Designing a minibinder against a universal stress protein

The target is a universal stress protein from Bacillales, or possibly one domain of it. Its binding site comprises the C-terminal strand, a neighbouring helix and the surrounding loops.

Target sequence: MLNMFSKIVVPYDNSELSKKALDTAITLAKQDNSIKLDVITVVNSNYTAYHYGVYAIDPIRKTQLEEANKMLKDVEQELSELPNQTNTHLIEGSPSASIIDFINETQADLVVMGSRGLSGLKEVFLGSVSHYVVQKSPCPVFIVK

Starting binder, 63 residues: QKYDLRNKGRLAVIPTTDHKLILYDVDEGRIWKIIPLPEDATEEQVVNKFIEGVIAFLEYKAQ

The two are predicted to dock like this:
């Protein structure tokens, strides 16, 4: 298989669809060891920004960050047997915008993501995050179901 | 790689429940092509059909 991708981004929130997206991206990465794989998790910063400065550190924000870090460490272990360069990233911010910013900053050339996240309804074809990414991504988007 | 994945038009690839891949042209707001998948397609078969679709779309946009 000729190498057509150089950097794949996988938005990940531990949902069944994001796990499927990760599996699909791993399948792509196995076709060429030079493909780089970046897995990103976005924690919503709007709630965090509201509490900053009044309460020093919000216990809810701290728990969310700790859970996200633990989740990404599990992903790192899963990816450790790949010969590819792999990275995990924790980002605080608006999920939709943060994903697009990351794609632009890293010059990724493929996004693989679920049609919905943890809170998405099965009856909706695309959740709000995946719909936004489809509309704004500068590179191809592969949706998994 | 000879393909410019970031500047030749925006593509979304969306699987259906009836074993197809929809290749959606985001800039034109329409379905460009529908690629059938085998009923029991493996993950590798799906990935390969996806790659074929992306290549075809990029070649179409380059014209």

The binder's first strand pairs with target Val141 and Ile143, while its helix lies against a largely nonpolar patch that includes target Met4, Phe5, Leu28 and Phe142. All structures and outcomes here are computed predictions, not measurements. Mutations always refer to the binder, and each design is built from, and compared with, the best design so far.

1. Consider I14V+L58I. Strand residue Ile14 touches target Phe125 and Ile143, and helix residue Leu58 grazes target Met4. Predicted affinity is neither clearly raised nor lowered, so the starting design stays. Val14 keeps the same partners and Ile58 has no steady one, suggesting that the contact lost at position 58 is minor.

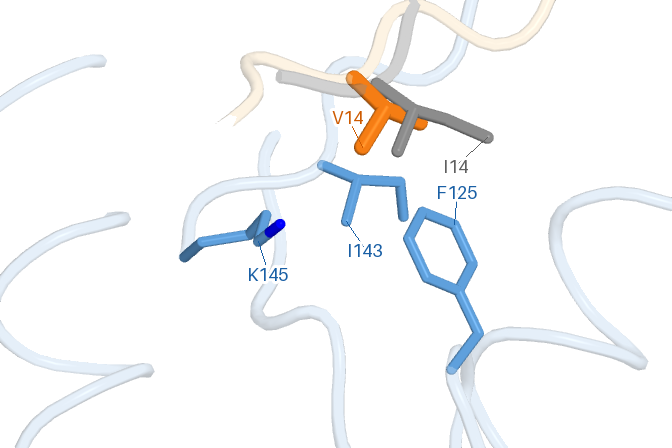
I14V, with the old side chain in gray, the new one in orange, and target Phe125, Ile143 and Lys145 in blue. The close-ups each come from a single predicted structure, whose polar contacts are dashed; the description keeps to bonds found in a majority of the models.

2. In L5P+P15R+L58F, loop residue Leu5 starts against target Met4, Phe5, Asp109 and Pro140, strand residue Pro15 against target Ile143 to Lys145, and Leu58 just within reach of target Met4. As a result of these mutations, predicted affinity increases greatly, and all are carried forward. Pro5 retains only target Pro140, which Phe58 also meets. Arg15 touches target Phe142 and forms backbone hydrogen bonds with target Ile143 and Lys145. Proline has no amide hydrogen to donate, so removing it plausibly lets the strand pairing extend, although no mutation is tested alone.

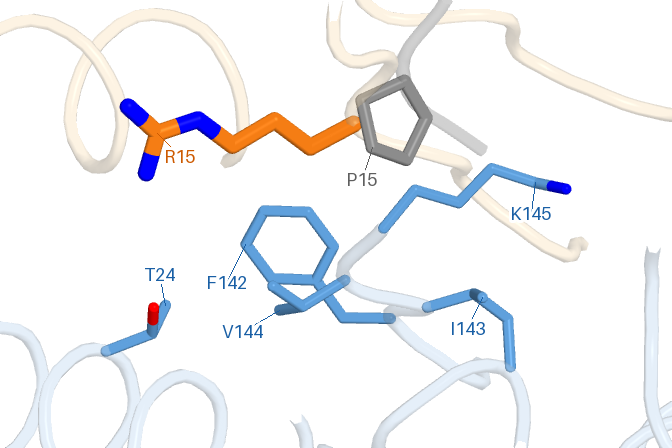
P15R beside target Thr24 and Phe142 to Lys145.

3. K8S+E43L changes loop residue Lys8, which has no steady target contact, and helix residue Glu43, which brushes target Thr24 and Thr27. Once both are introduced, the design is predicted to bind more tightly and becomes the best so far. Ser8 has no partner either, but Leu43 settles against target Asp23, Thr24 and Thr27, and binder Thr17 gains a hydrogen bond to target Glu123. Leucine probably suits the threonine methyl groups and avoids placing a negative charge near Asp23, though K8S may contribute.

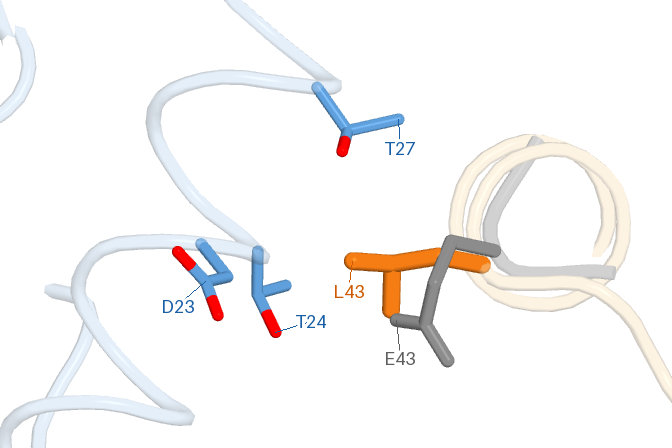
E43L beside target Asp23, Thr24 and Thr27.

4. P36K+P38A+F58L replaces a strand proline and a loop proline, both without steady target contacts, and Phe58, which now rests on target Met4. Carrying these mutations, the binder is expected to bind much as before, and they are not kept. Leu58 only skims Met4, so close contact from this position appears dispensable.

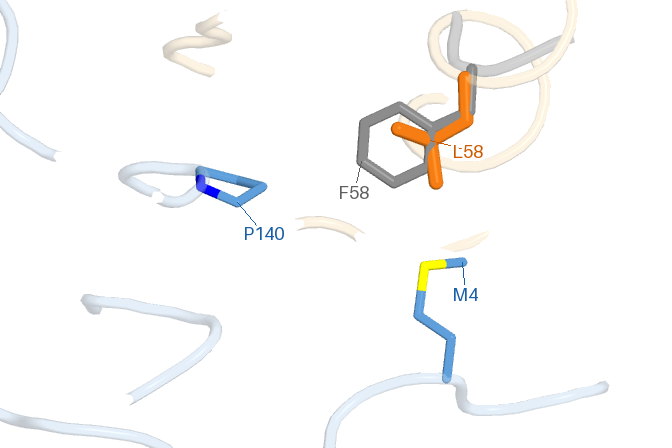
F58L beside target Met4 and Pro140.

5. In P5L+T17K+N48E, Pro5 initially touches target Phe5, Asp109 and Pro140. Loop residue Thr17 hydrogen-bonds to target Glu123 and touches target Lys145, while helix residue Asn48 hydrogen-bonds to target Gln31. The binder bearing these mutations performs like the best design so far in the prediction and is set aside. Leu5 adds target Met4, Lys17 keeps only Lys145, and Glu48 loses Gln31. Either the lost bonds matter little or the added contact offsets them.

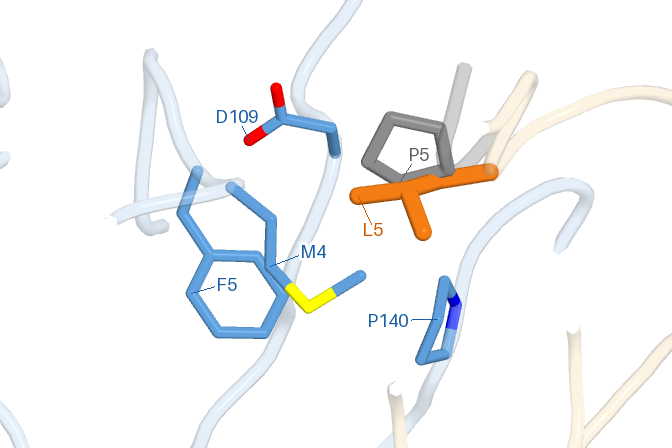
P5L beside target Met4, Phe5, Asp109 and Pro140.

6. Consider D18N+I51S+V54Y. Loop residue Asp18 grazes target Glu123, while helix residues Ile51 and Val54 touch target Leu28 and Met4, respectively. Predicted affinity is sharply lowered, and the design is dropped. Ser51 meets Met4 instead of Leu28, Asn18 and Tyr54 have no steady partners, and binder Arg6 loses target Gln107. A small polar serine and a bulky tyrosine may together fit the nonpolar patch poorly.

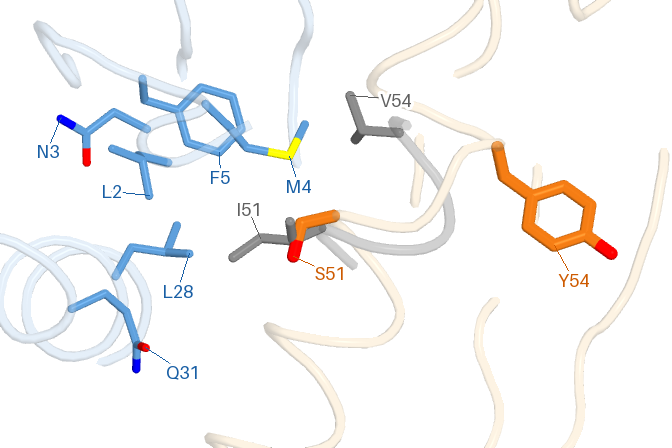
I51S+V54Y with target residues including Met4, Phe5, Leu28 and Gln31.

7. I14F+T17N+F50V alters Ile14, now against target Ile143 and Lys145; Thr17, bonded to target Glu123; and helix residue Phe50, nestled among target Phe5, Leu28, Leu110 and Phe142. As a result, computed affinity decreases, and the mutations are discarded. Phe14 reaches target Val124, Leu126 and Ile143, but Asn17 loses Glu123 and Val50 retains only Phe142. Valine is probably too small to fill the ring's place, though its share of the loss is unknown.

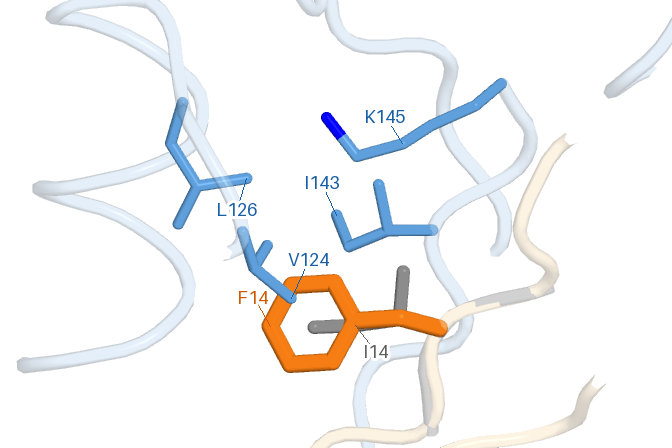
I14F beside target Val124, Leu126, Ile143 and Lys145.

8. V13R+R15Q changes two strand residues that touch target Phe142. The backbone of Val13 pairs with target Val141 and Ile143, and that of Arg15 with target Ile143 and Lys145. Once these mutations are introduced, modelled binding becomes much weaker, and neither is kept. Arg13 stays paired, but Gln15 loses its backbone bonds, and binder Ile14 and Thr17 also lose contacts. A long, charged side chain beside Phe142 may unsettle the strand's end, though the glutamine could also be responsible.

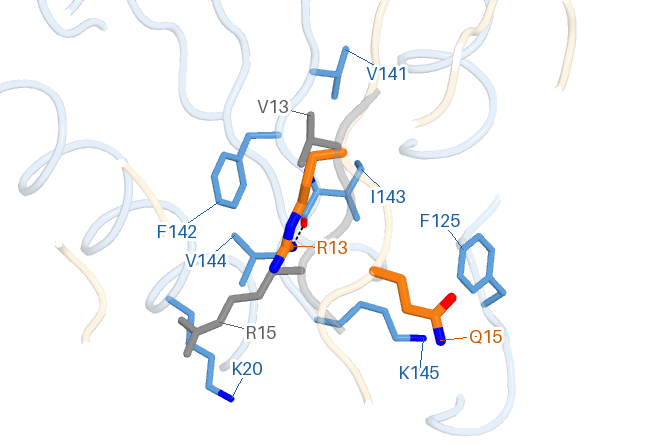
V13R+R15Q beside target Lys20, Phe125 and Val141 to Lys145.

9. I14W+N48S replaces Ile14, against target Ile143 and Lys145, and Asn48, bonded to target Gln31. Carrying both, the binder is predicted to be little different, so the best design so far stands. Trp14 adds target Leu126 and Val134, while Ser48 loses Gln31 and binder Thr17 loses a bond to target Glu123. Position 14 seems to have room for bulk, without an evident net benefit.

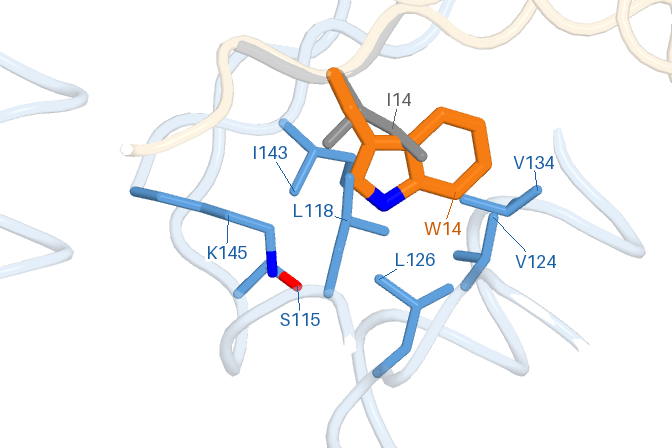
I14W with target residues including Leu126, Val134, Ile143 and Lys145.

10. L11K+F50L changes strand residue Leu11, whose backbone pairs with target Val141, and Phe50 in its nonpolar pocket. The binder bearing them is predicted to underperform the best design so far and is dropped. Lys11 keeps the pairing and adds target Pro140, whereas Leu50 holds target Phe142 but loses target Phe5, Leu28 and Leu110. Hydrophobicity alone is probably insufficient at position 50, although the lysine may also carry a cost.

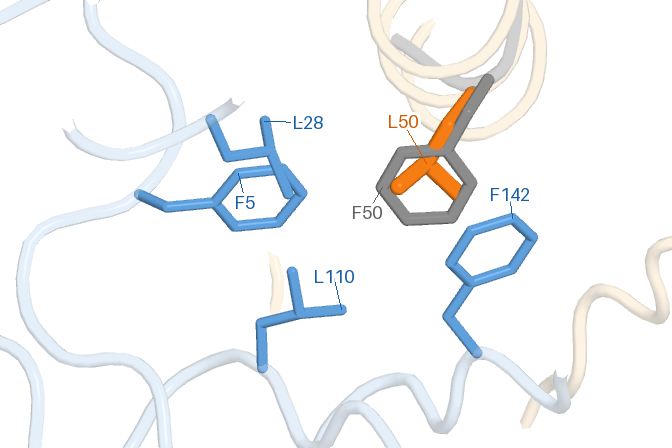
F50L beside target Phe5, Leu28, Leu110 and Phe142.

11. Consider F50H+I51K. Both original residues touch target Leu28, and Phe50 also reaches target Phe5, Leu110 and Phe142. Predicted affinity is greatly lowered, and the pair is rejected. The binder cannot be placed reliably, so its new contacts are unknown. The cost of burying a polar ring and a charge in a nonpolar patch is a likely explanation.

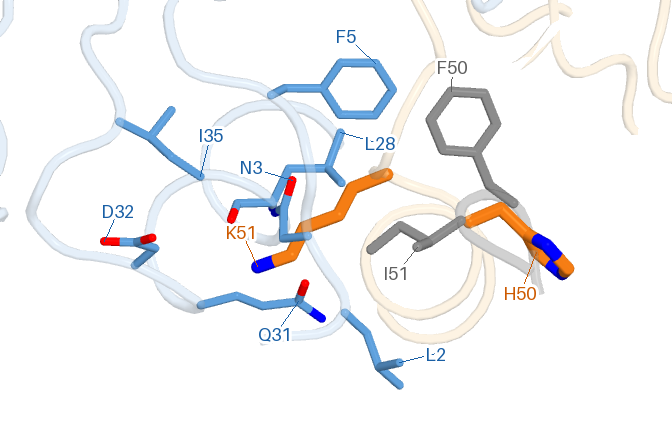
F50H+I51K laid onto the earlier design's pose, with target residues including Phe5, Leu28 and Gln31.

12. K2R+R15H+I51T changes loop residue Lys2, which lacks a steady partner; Arg15, paired with the target strand but near the like charge of target Lys20; and Ile51, against target Leu28. With these mutations, predicted affinity holds, and none is adopted. Arg2 remains free, Thr51 only brushes Leu28, and His15 preserves the backbone bonds and the contact with target Phe142. Pairing seems to matter more at position 15 than arginine itself.

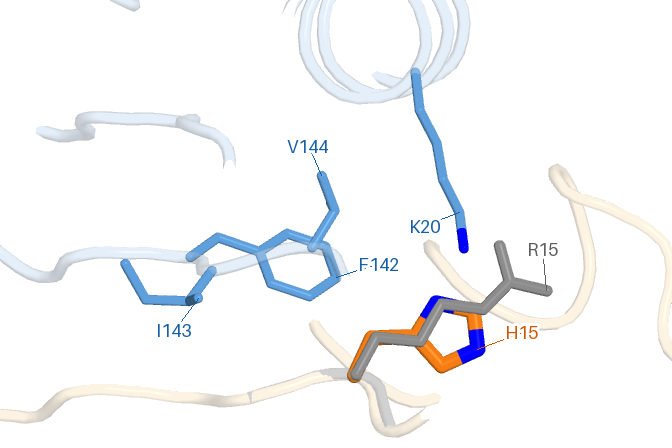
R15H beside target Lys20 and Phe142 to Val144.

13. In R6L+L21F+F50I, loop residue Arg6 initially hydrogen-bonds to target Gln107 and Ala108 and touches target Asp109 and Pro138. Leu21, on the second strand, meets target Phe142, and Phe50 occupies its pocket. Once mutated, the binder is predicted to bind far more weakly and is discarded. Leu6 and neighbouring Pro5 lose their target contacts, while Phe21 and Ile50 touch only Phe142. A released loop and an underfilled pocket may both contribute.

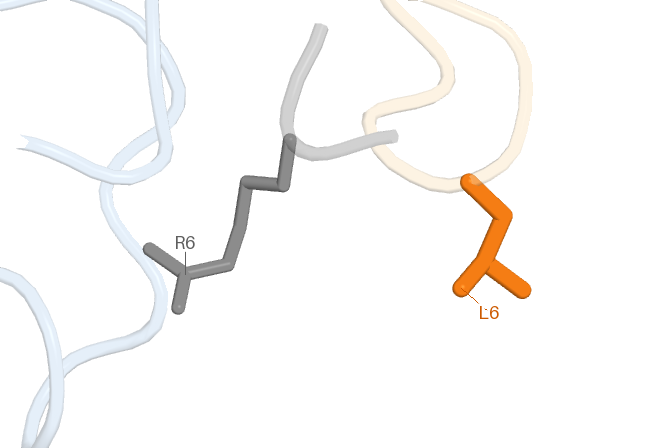
R6L, with the old binder laid onto the new pose and no target residue within drawing range.

14. P5L+T17K revisits Pro5, against target Phe5, Asp109 and Pro140, and Thr17, bonded to target Glu123. Carrying this pair, the binder is expected to match the best design so far, which stays. Leu5 again adds target Met4, and Lys17 loses Glu123. Design 5 differs only by N48E and fares similarly, suggesting that the bond from Asn48 contributes little.

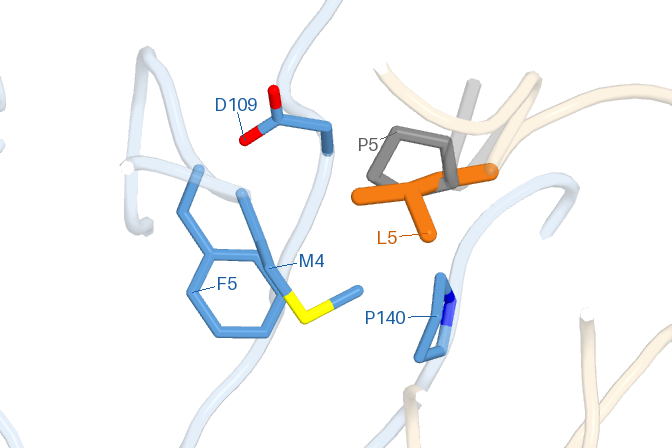
P5L with target Met4, Phe5, Asp109 and Pro140.

15. Q1N+L21F changes terminal Gln1, which touches target Met4 and hydrogen-bonds to its backbone, and Leu21, against target Phe142. The binder bearing both performs like the best design so far in the prediction and is not kept. Both new residues preserve those contacts, though binder Arg15 loses Phe142. L21F therefore seems an unlikely main cause of the loss in design 13.

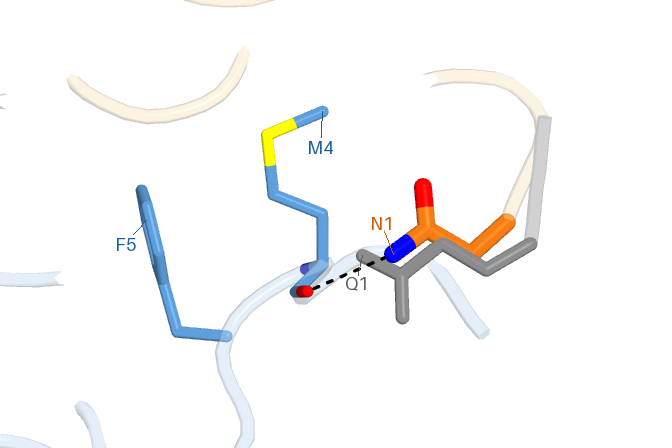
Q1N beside target Met4 and Phe5.

16. Consider Q1R+R6W+R15W. Gln1 bonds to target Met4, Arg6 to target Gln107 and Ala108, and Arg15 to the target strand. Predicted affinity is essentially unchanged, and the mutations are left behind. Arg1 loses Met4 and Trp6 retains only target Pro138, while Trp15 stays paired and touches target Lys20, Phe142 and Val144. The bonds from Arg6 appear dispensable, unless Trp15 compensates for them.

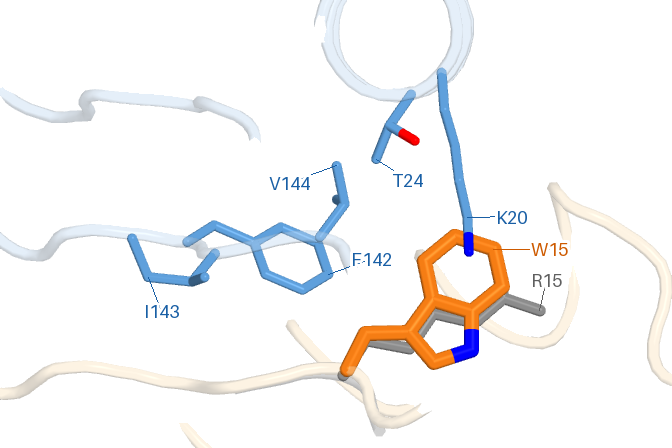
R15W beside target Lys20, Thr24 and Phe142 to Val144.

17. R15L+I55V replaces Arg15, paired with the target strand near target Lys20, and helix residue Ile55, against target Met4. After these mutations, computed affinity holds, so the best design so far remains. Leu15 keeps the pairing and adds target Val144, and Val55 still reaches Met4. Removing the positive charge brings no evident gain, so any repulsion from Lys20 is probably mild.

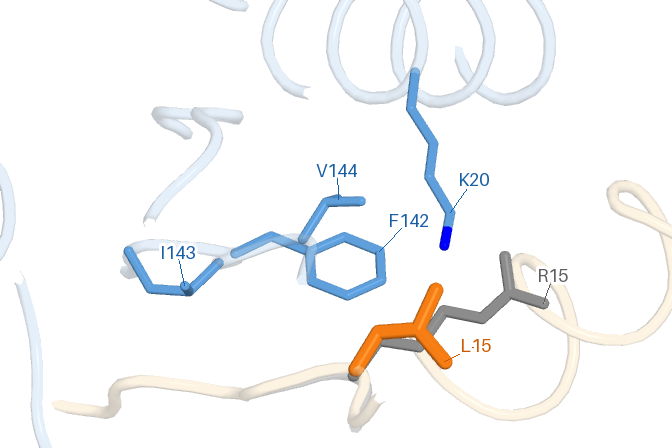
R15L beside target Lys20 and Phe142 to Val144.

The best design overall is design 3, which carries L5P+K8S+P15R+E43L+L58F. It is predicted to bind far better than the starting binder, with a confidently modelled interface.

Final sequence: QKYDPRNSGRLAVIRTTDHKLILYDVDEGRIWKIIPLPEDATLEQVVNKFIEGVIAFFEYKAQ

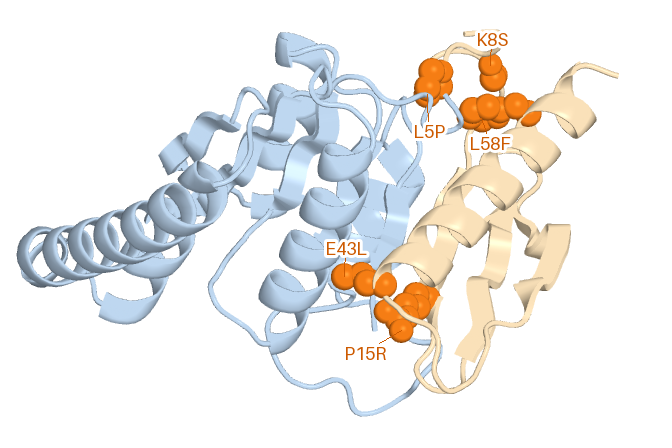
The final complex, with the target in pale blue, the binder in pale orange, and side chains that differ from the start as orange spheres.

The predictions favor a binder whose residues 11, 13 and 15 pair through their backbones with target Val141, Ile143 and Lys145. At position 15, arginine, histidine, tryptophan and leucine all support this pairing. Proline does not, nor does glutamine alongside Arg13, so valine is the safer choice at 13. Position 14 accepts nonpolar side chains as different as valine and tryptophan.

On the binder's helix, the predictions favor phenylalanine at 50: every design replacing it fares worse, although each also carries other mutations. They also favor leucine at 43, introduced together with Ser8, and moderately sized nonpolar residues at 51, 54 and 55, with threonine tolerated at 51. The hydrogen bonds from binder positions 1, 6, 17 and 48 appear more negotiable. The changes to avoid are those that shorten the strand pairing, underfill the pocket around position 50, or bring charged or strongly polar groups onto the target's nonpolar patch.